# Fitting a nanobody to a GNAT family N-acetyltransferase

This site on a GNAT family N-acetyltransferase posed a mixed chemical problem: nonpolar side chains on β-strands lay beside charged residues and backbone groups able to form hydrogen bonds. Covering such a surface means displacing water without leaving polar groups short of partners.

Target sequence: MTLDAPLPLKEQHRFSDFDCGETSLNEWLNKRAKSNQISGASRTYVVCDNGKVVAFYSLASGGVTSLSCSGNIKRNMPNPIPVVFLARLAVANSHKRRGIGRALVRDAVIRVVAAAETIGIRAFVIHAIDSHAKEFYQSLGFESSPLDPLMLMATLTSLRLNLVEKI

Starting nanobody: QVQLVESGGGLVQAGGSLRLSCAASGITVFLLERGWYRQAPGKERELVAGIELLSGSTYYADSVKGRFTISRDNAKNTVYLQMNSLKPEDTAVYYCAATRIGSRGIRYWGQGTQVTVSS

Modelled complex:
């Protein structure tokens, strides 16, 4: 059983019965994701199974203070430092425990690295919800913020090197 | 730990105005959204207004569009709900909420402030 790579959210995607077990994420997808896609407030990518959305993530741009960053990230950069956040990530209850969450993170990294060829992005920022997620992000080149050990950051340079080394 | 404290509730005549405030403290994590919900007696809690903190985008329940305005003051970590042209059906306990960054979408709630609109 193989699911396709994430695609940008479009009008034809069906998600009215999406349920990841978290009310705030279910509501956001159903009520706000499309309008945010149109306005450019965020960019949402979806995985479908038989025409229904079963997982998604969203990217949003922003800034972080240099105080929240390691020296590697903040060196020779403006303050706030320009970053992209993995703002939201959800997997439907029906599709959990299949590695989809980690595949979404990998797809997001590849996409953000590609976007950095066009716009100024210093780092990718992800929040780890547990130690397994933290260990996984660290294997991709992320490091903990000095102010929040569960907020992980990686420079685009570090992410590019990690992708090349993992052939 | 994030704590949210509402203020500004009270009794007002129909057609009047109130401004609610929600101050946040203990913020050690990034927040994605701030918002206002309300719950009238015997009804479920419903969204009133919200703001996406990264983009500044706002959204409203249909029942309050054009009458209510959400805004923020980042320096004070405070969001406001300006409520104009109040109606008796706006009577409820108003709660502010914040949604944390991350895959679980954790939401924090205030204690609530009563708004009563007399006819």
């Amino acid at each position: 059983m193989t699911l396709d790579a994430p695609l940008p959210l479009k009008e034809q995607h069906r998600f009215s019965d999406f349920d990841c077990g978290e009310t705030s994420l279910n509501e956001w997808l159903n009520k706000r994701a499309k309008s945010n896609q149109i306005s450019g407030a965020s960019r949402t990518y979806v995985v479908c199974d038989n025409g229904k959305v079963v997982a998604f993530y969203s990217l949003a741009s922003g800034g972080v203070t240099s105080l929240s960053c390691s020296g590697n990230i903040k060196r020779n950069m403006p303050n706030p430092i320009p970053v992209v956040f993995l703002a939201r990530l959800a997997v439907a209850n029906s599709h959990k425990r299949r590695g989809i969450g980690r595949a979404l993170v990998r797809d997001a990294v590849i996409r953000v690295v590609a976007a950095a060829e066009t716009i100024g992005i210093r780092a990718f920022v992800i929040h780890a919800i547990d130690s397994h997620a933290k260990e996984f992000y660290q294997s991709l080149g992320f490091e903990s913020s000095p102010l929040d050990p569960l907020m992980l950051m990686a420079t685009l340079t570090s992410l590019r090197l990690n992708l090349v080394e993992k052939i | 730990q994030v704590q949210l404290v509402e203020s500004g509730g009270g009794l007002v005549q129909a057609g009047g105005s109130l401004r609610l405030s929600c101050a946040a403290s203990g913020i050690t994590v990034f927040l994605l959204e701030r918002g206002w919900y309300r719950q009238a007696p015997g009804k479920e809690r419903e969204l009133v207004a919200g703001i996406e903190l990264l983009s500044g985008s706002t959204y409203y329940a249909d029942s309050v569009k054009g009458r209510f305005t959400i805004s923020r003051d980042n320096a004070k970590n405070t969001v406001y709900l300006q409520m104009n042209s109040l109606k008796p059906e706006d009577t409820a306990v108003y709660y502010c909420a914040a949604t944390r960054i991350g895959s679980r979408g954790i939401r924090y709630w205030g204690q609530g402030t009563q708004v009563t609109v007399s006819s």

All structures and binding outcomes here were computed, and none was measured. Numbering is sequential along each chain and follows no antibody scheme. Each trial mutated the parent, meaning the best nanobody up to that point.

## Trial 1: Leu32Lys

With Leu32Lys in CDR1, predicted binding was much weaker. The leucine had rested against target Ala87 and Arg88, whereas the mutant could not be placed reliably. A positive charge was probably unwelcome so close to that arginine.

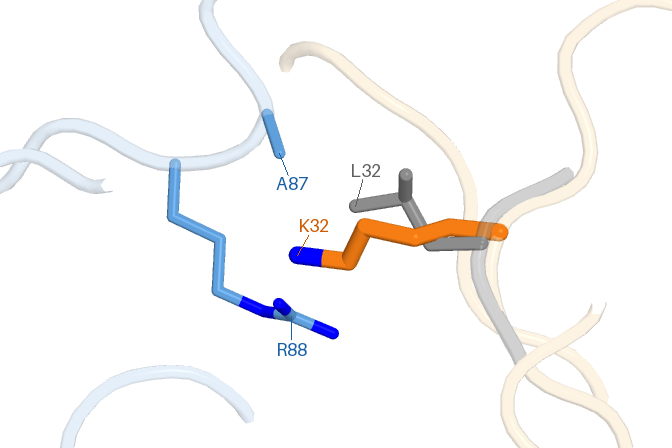
Leu32Lys overlaid on the parent's pose near target Ala87 and Arg88, with the old side chain gray, the new one orange and target residues blue. These views use one predicted model apiece and draw its polar contacts as dashes; the discussion ignores those that don't recur across predictions.

## Trial 2: Ser103Pro

Ser103Pro in CDR3 was predicted to strengthen binding and was carried forward. Serine had touched target Leu89; proline kept that contact and added His127 and Ile129. Its ring likely supplied more nonpolar surface and may also have steadied the loop.

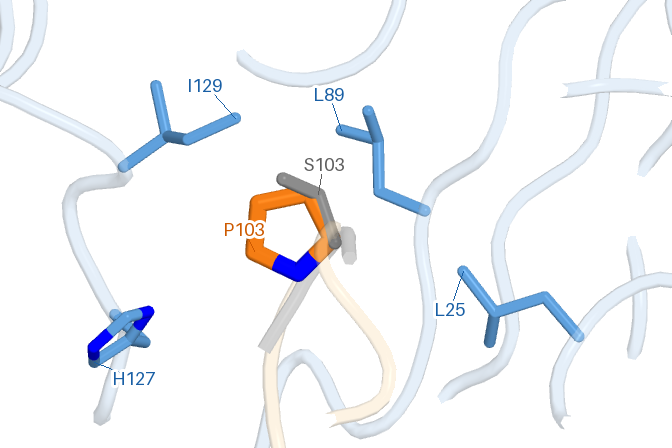
Ser103Pro beside target Leu25, Leu89, His127 and Ile129.

## Trial 3: Gly102Val and Pro103Asp

Together, Gly102Val and Pro103Asp were expected to reduce affinity sharply. In the parent, Gly102 shared a backbone hydrogen bond with target Ala87, and Pro103 met Leu89, His127 and Ile129. No dependable binding mode emerged for the mutant. Valine may have crowded the backbone pairing, or aspartate may have brought charge into a largely nonpolar patch.

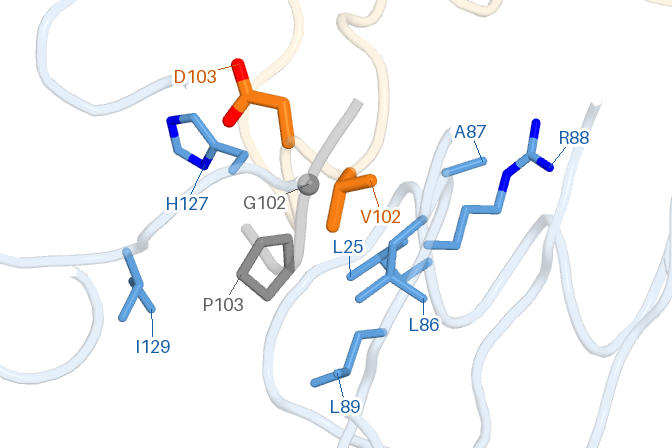
Gly102Val and Pro103Asp overlaid on the parent's pose near target Ala87, Leu89, His127 and Ile129.

## Trial 4: Phe30Leu and Arg107Glu

Phe30Leu in CDR1 plus Arg107Glu in CDR3 made predicted binding much stronger, and both entered the parent. Binder position 30 kept target Met151 while exchanging Met153 for His127. Arg107 had touched target Ser24 and formed a salt bridge with Glu27, but glutamate found no lasting partner.

Nearby, binder Gly105 switched its backbone hydrogen bond from target Ser24 to Glu22, binder Ile106 gained one to Ser24, and binder Ile101 reached target Ile126. CDR3 may have settled into a better fit, though this trial alone could not credit either mutation.

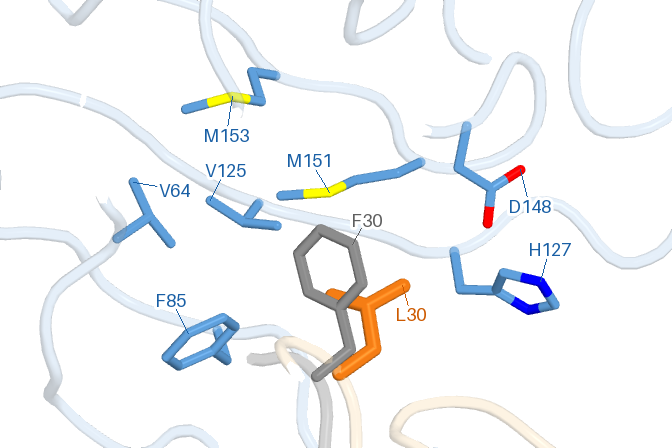
Phe30Leu among target Val125, His127, Met151 and Met153.

## Trial 5: Leu32Ile and Pro103Phe

Combining Leu32Ile with Pro103Phe was predicted to weaken binding greatly. Leu32 had contacted target Ala87 and Arg88, and Pro103 had met Leu89 and Ile129, but the mutant's placement was uncertain. Either isoleucine's branching near the backbone or phenylalanine's bulk could have spoiled the fit.

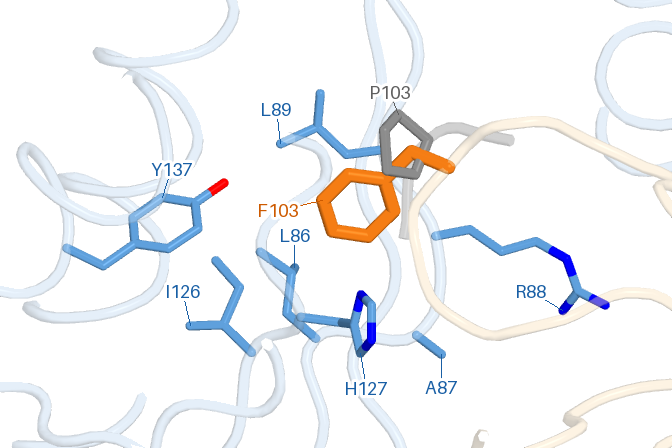
Pro103Phe near target Ala87, Leu89, His127 and Tyr137.

## Trial 6: Ile106Ser

Predicted binding was far weaker after Ile106Ser in CDR3. Isoleucine had both leaned on target Ser24 and made a backbone hydrogen bond to it; serine gave no trustworthy complex. Since serine retains the same backbone groups, the larger side chain probably mattered for packing or loop shape.

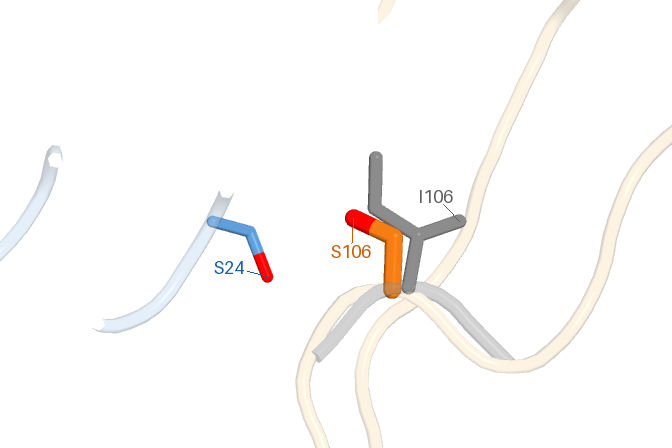
Ile106Ser next to target Ser24.

## Trial 7: Leu30Phe

The reversion Leu30Phe was expected to enhance affinity and was kept. Leucine had touched target His127 and Met151, while phenylalanine lay against Val125, Met151 and Met153, a plausible match because methionines pack well around aromatic rings. Binder Ile27 also reached target Leu147, binder Arg100 moved from target His127 to Met151, and binder Ile101 gained a backbone hydrogen bond to His127.

The new parent differed from the trial 2 design only by Arg107Glu, which tied the earlier gain to that mutation despite its lost salt bridge.

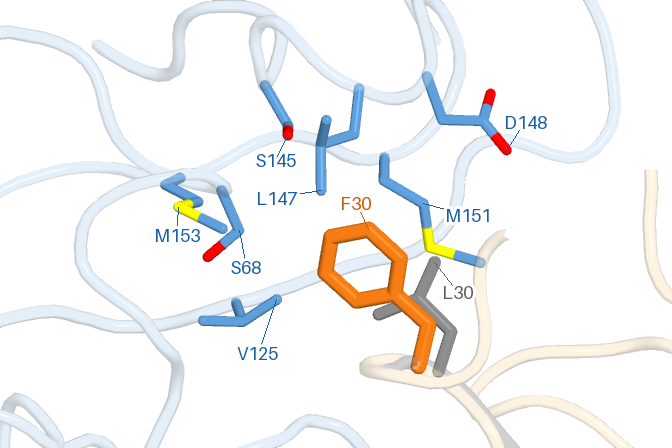
Leu30Phe among target Val125, Leu147, Met151 and Met153.

## Trial 8: Phe30Lys

Phe30Lys left predicted binding much weaker. The ring had covered target Val125, Met151 and Met153, and with lysine the nanobody found no convincing placement. Burying a charge among those nonpolar residues was likely costly.

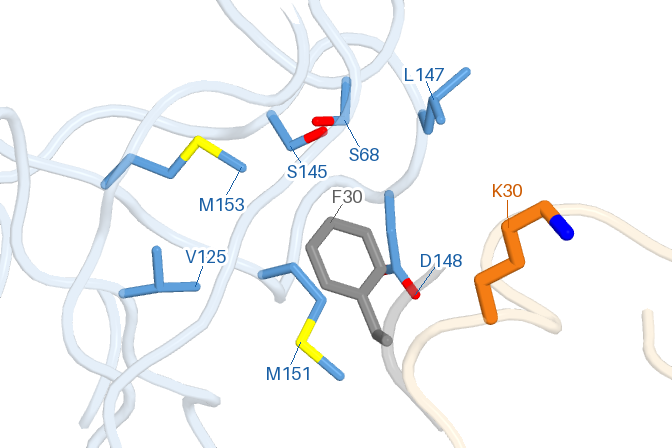
Phe30Lys overlaid on the parent's pose near target Val125, Met151 and Met153.

## Trial 9: Phe30Met and Arg100Lys

The pair Phe30Met and Arg100Lys was expected to reduce affinity substantially. Methionine touched target His127 and Met151 but missed Val125 and Met153. Lysine contacted target His127, giving up arginine's salt bridge with Asp148 and its packing against Met151. Both losses could have contributed, however conservative the mutations looked.

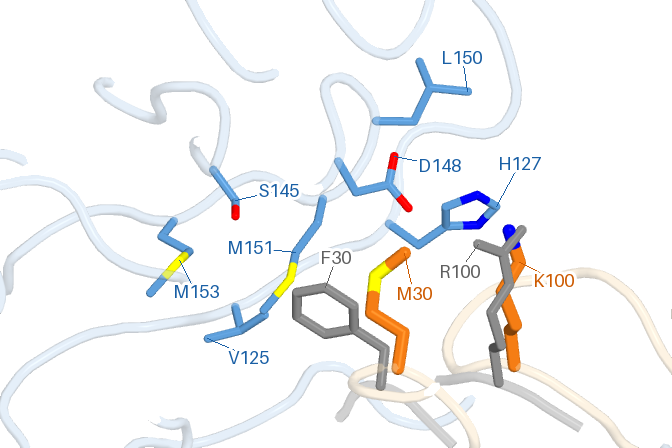
Phe30Met and Arg100Lys near target His127, Asp148, Met151 and Met153.

## Trial 10: Leu54Glu and Gly102Asp

With Leu54Glu in CDR2 and Gly102Asp in CDR3, predicted binding was far weaker. Leu54 had rested on target Phe85 and Gly102 had paired with the Ala87 backbone, but the mutant's contacts could not be assigned reliably. Charge against an aromatic ring, crowding at the glycine position, or both may have been responsible.

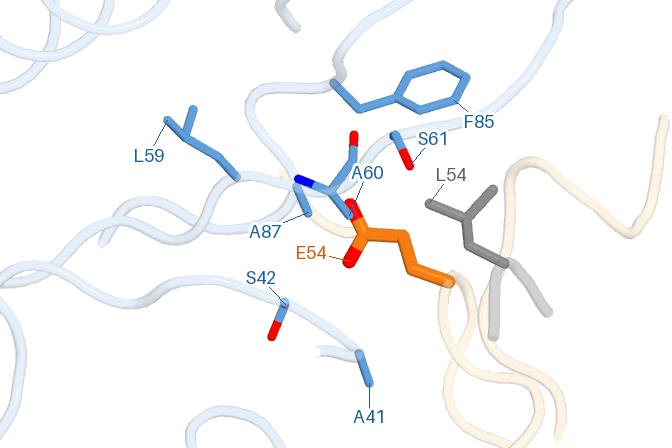
Leu54Glu overlaid on the parent's pose near target Ala41, Phe85 and Ala87.

## Trial 11: Ser57Phe and Pro103Leu

Ser57Phe in CDR2, together with Pro103Leu, was predicted to weaken binding markedly. Serine had only grazed target Asn36 and Ala41, and phenylalanine made no persistent contact. Leucine retained target Leu89 and Ile129 but lost His127. Binder Ile101 also lost its hydrogen bond to His127, and binder Arg104 and Ile106 lost packing, suggesting a disturbance along CDR3.

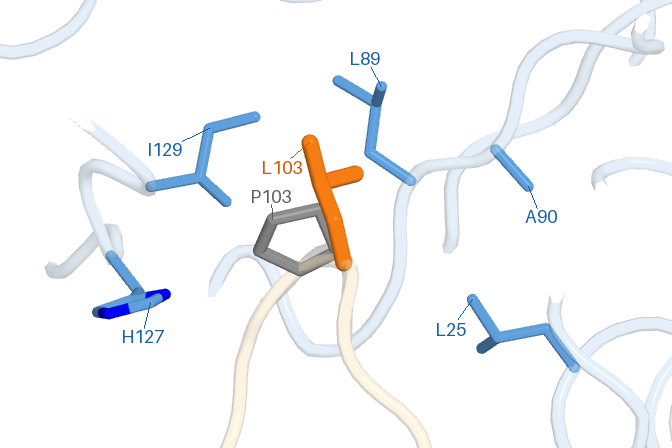
Pro103Leu beside target Leu89, His127 and Ile129.

## Trial 12: Gly105Arg

Gly105Arg in CDR3 was expected to reduce affinity greatly. Glycine's backbone had hydrogen-bonded to target Glu22, and the mutant yielded no reliable complex. Although arginine could in principle pair with that glutamate, the loop probably needed glycine's small size or flexibility.

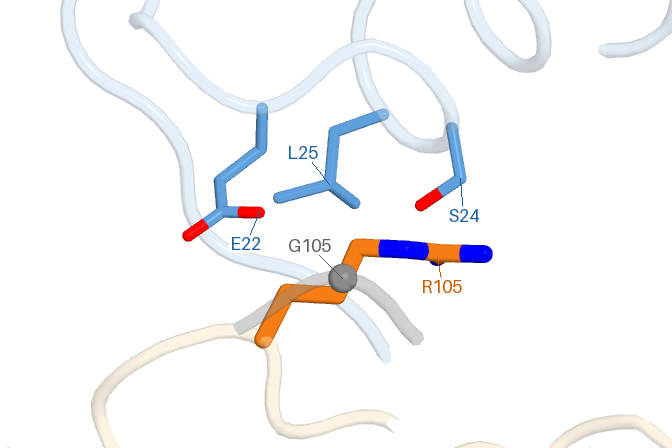
Gly105Arg overlaid on the parent's pose near target Glu22, Ser24 and Leu25.

## Trial 13: Phe30Ile

Predicted binding became much weaker with Phe30Ile. Isoleucine held target Met151 and reached Phe85 but lost Val125 and Met153, while binder Ile27 and Val29 lost their contacts with target Leu147 and Val64, respectively. Being nonpolar was apparently insufficient without the ring's reach and shape.

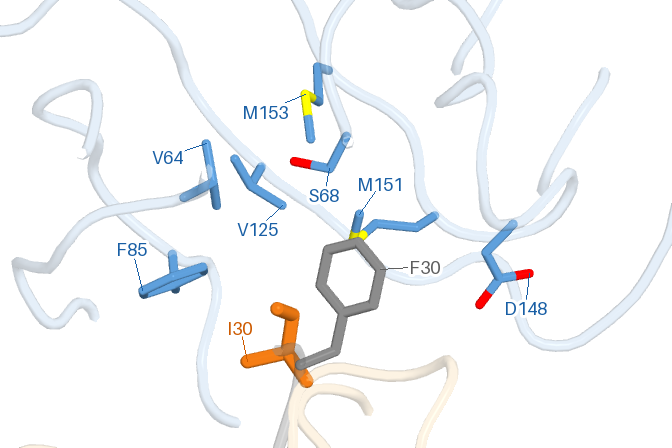
Phe30Ile among target Phe85, Val125, Met151 and Met153.

## Trial 14: Val29Leu

Val29Leu in CDR1 was predicted to weaken binding considerably. The side chain traded target Val64 for the more polar Ser68, and binder Ile101 lost touch with target Ile126. Leucine may have been too long, although these modest changes did not fully explain so large a drop.

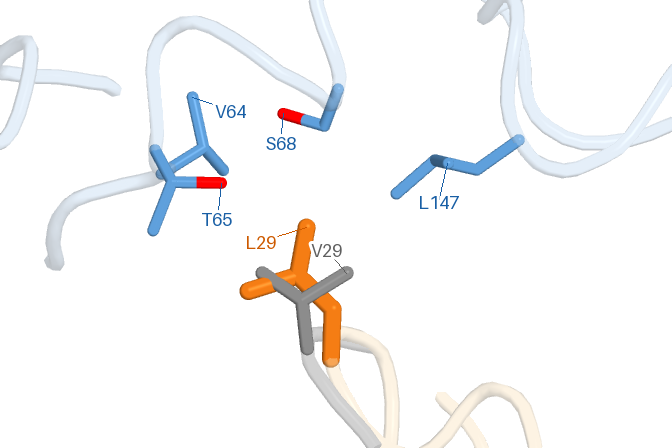
Val29Leu near target Val64, Thr65, Ser68 and Leu147.

## Trial 15: Leu32Ile and Glu33Tyr

Leu32Ile with Glu33Tyr in CDR1 gave much weaker predicted binding. Both original residues had engaged target Arg88, leucine through packing and glutamate through a salt bridge. The mutant could not be positioned with confidence, perhaps because the charge pair was gone, though isoleucine may also have fitted poorly.

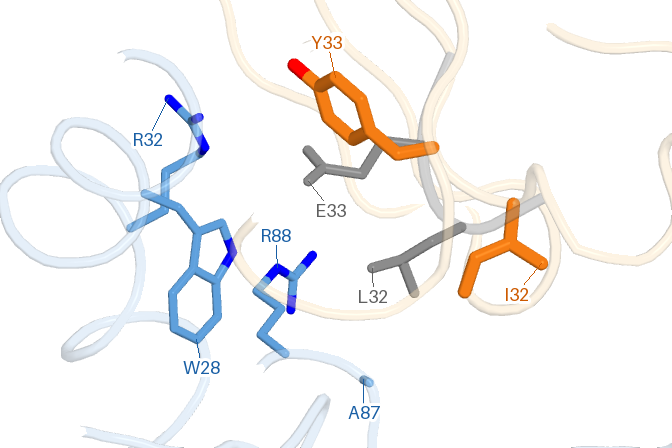
Leu32Ile and Glu33Tyr overlaid on the parent's pose near target Trp28, Arg32, Ala87 and Arg88.

## The resulting design and what this target wants

The best design came from trial 7. It carried Ser103Pro and Arg107Glu, and its predicted binding was much stronger than the starting nanobody's.

Final sequence: QVQLVESGGGLVQAGGSLRLSCAASGITVFLLERGWYRQAPGKERELVAGIELLSGSTYYADSVKGRFTISRDNAKNTVYLQMNSLKPEDTAVYYCAATRIGPRGIEYWGQGTQVTVSS

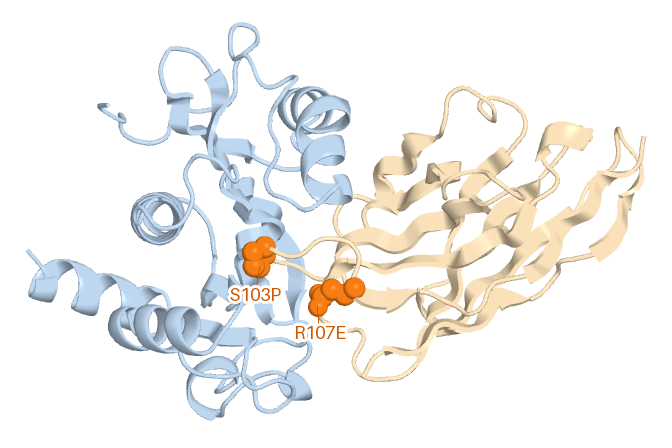
The final complex, with the target pale blue, the binder pale orange, and the Ser103Pro and Arg107Glu side chains as orange spheres.

The predictions favored closely fitted nonpolar side chains on the binder: Phe30 against target Val125, Met151 and Met153, compact Val29 against Val64, Leu32 against Ala87 and Arg88, and Pro103 against Leu89, His127 and Ile129. Binder Leu54 and Ile101 covered target Phe85.

They also favored a CDR3 attached by backbone hydrogen bonds from Ile101, Gly102, Gly105 and Ile106, with glutamate preferred to arginine at position 107, probably for an indirect reason. Binder Glu33 and Glu52 paired with target Arg88, and binder Arg100 with target Asp148, although none of these salt bridges was tested alone.

The modelled results argued against putting charge at nonpolar contacts, enlarging the CDR3 glycines, shrinking Ile106, or treating similar hydrophobic side chains as interchangeable.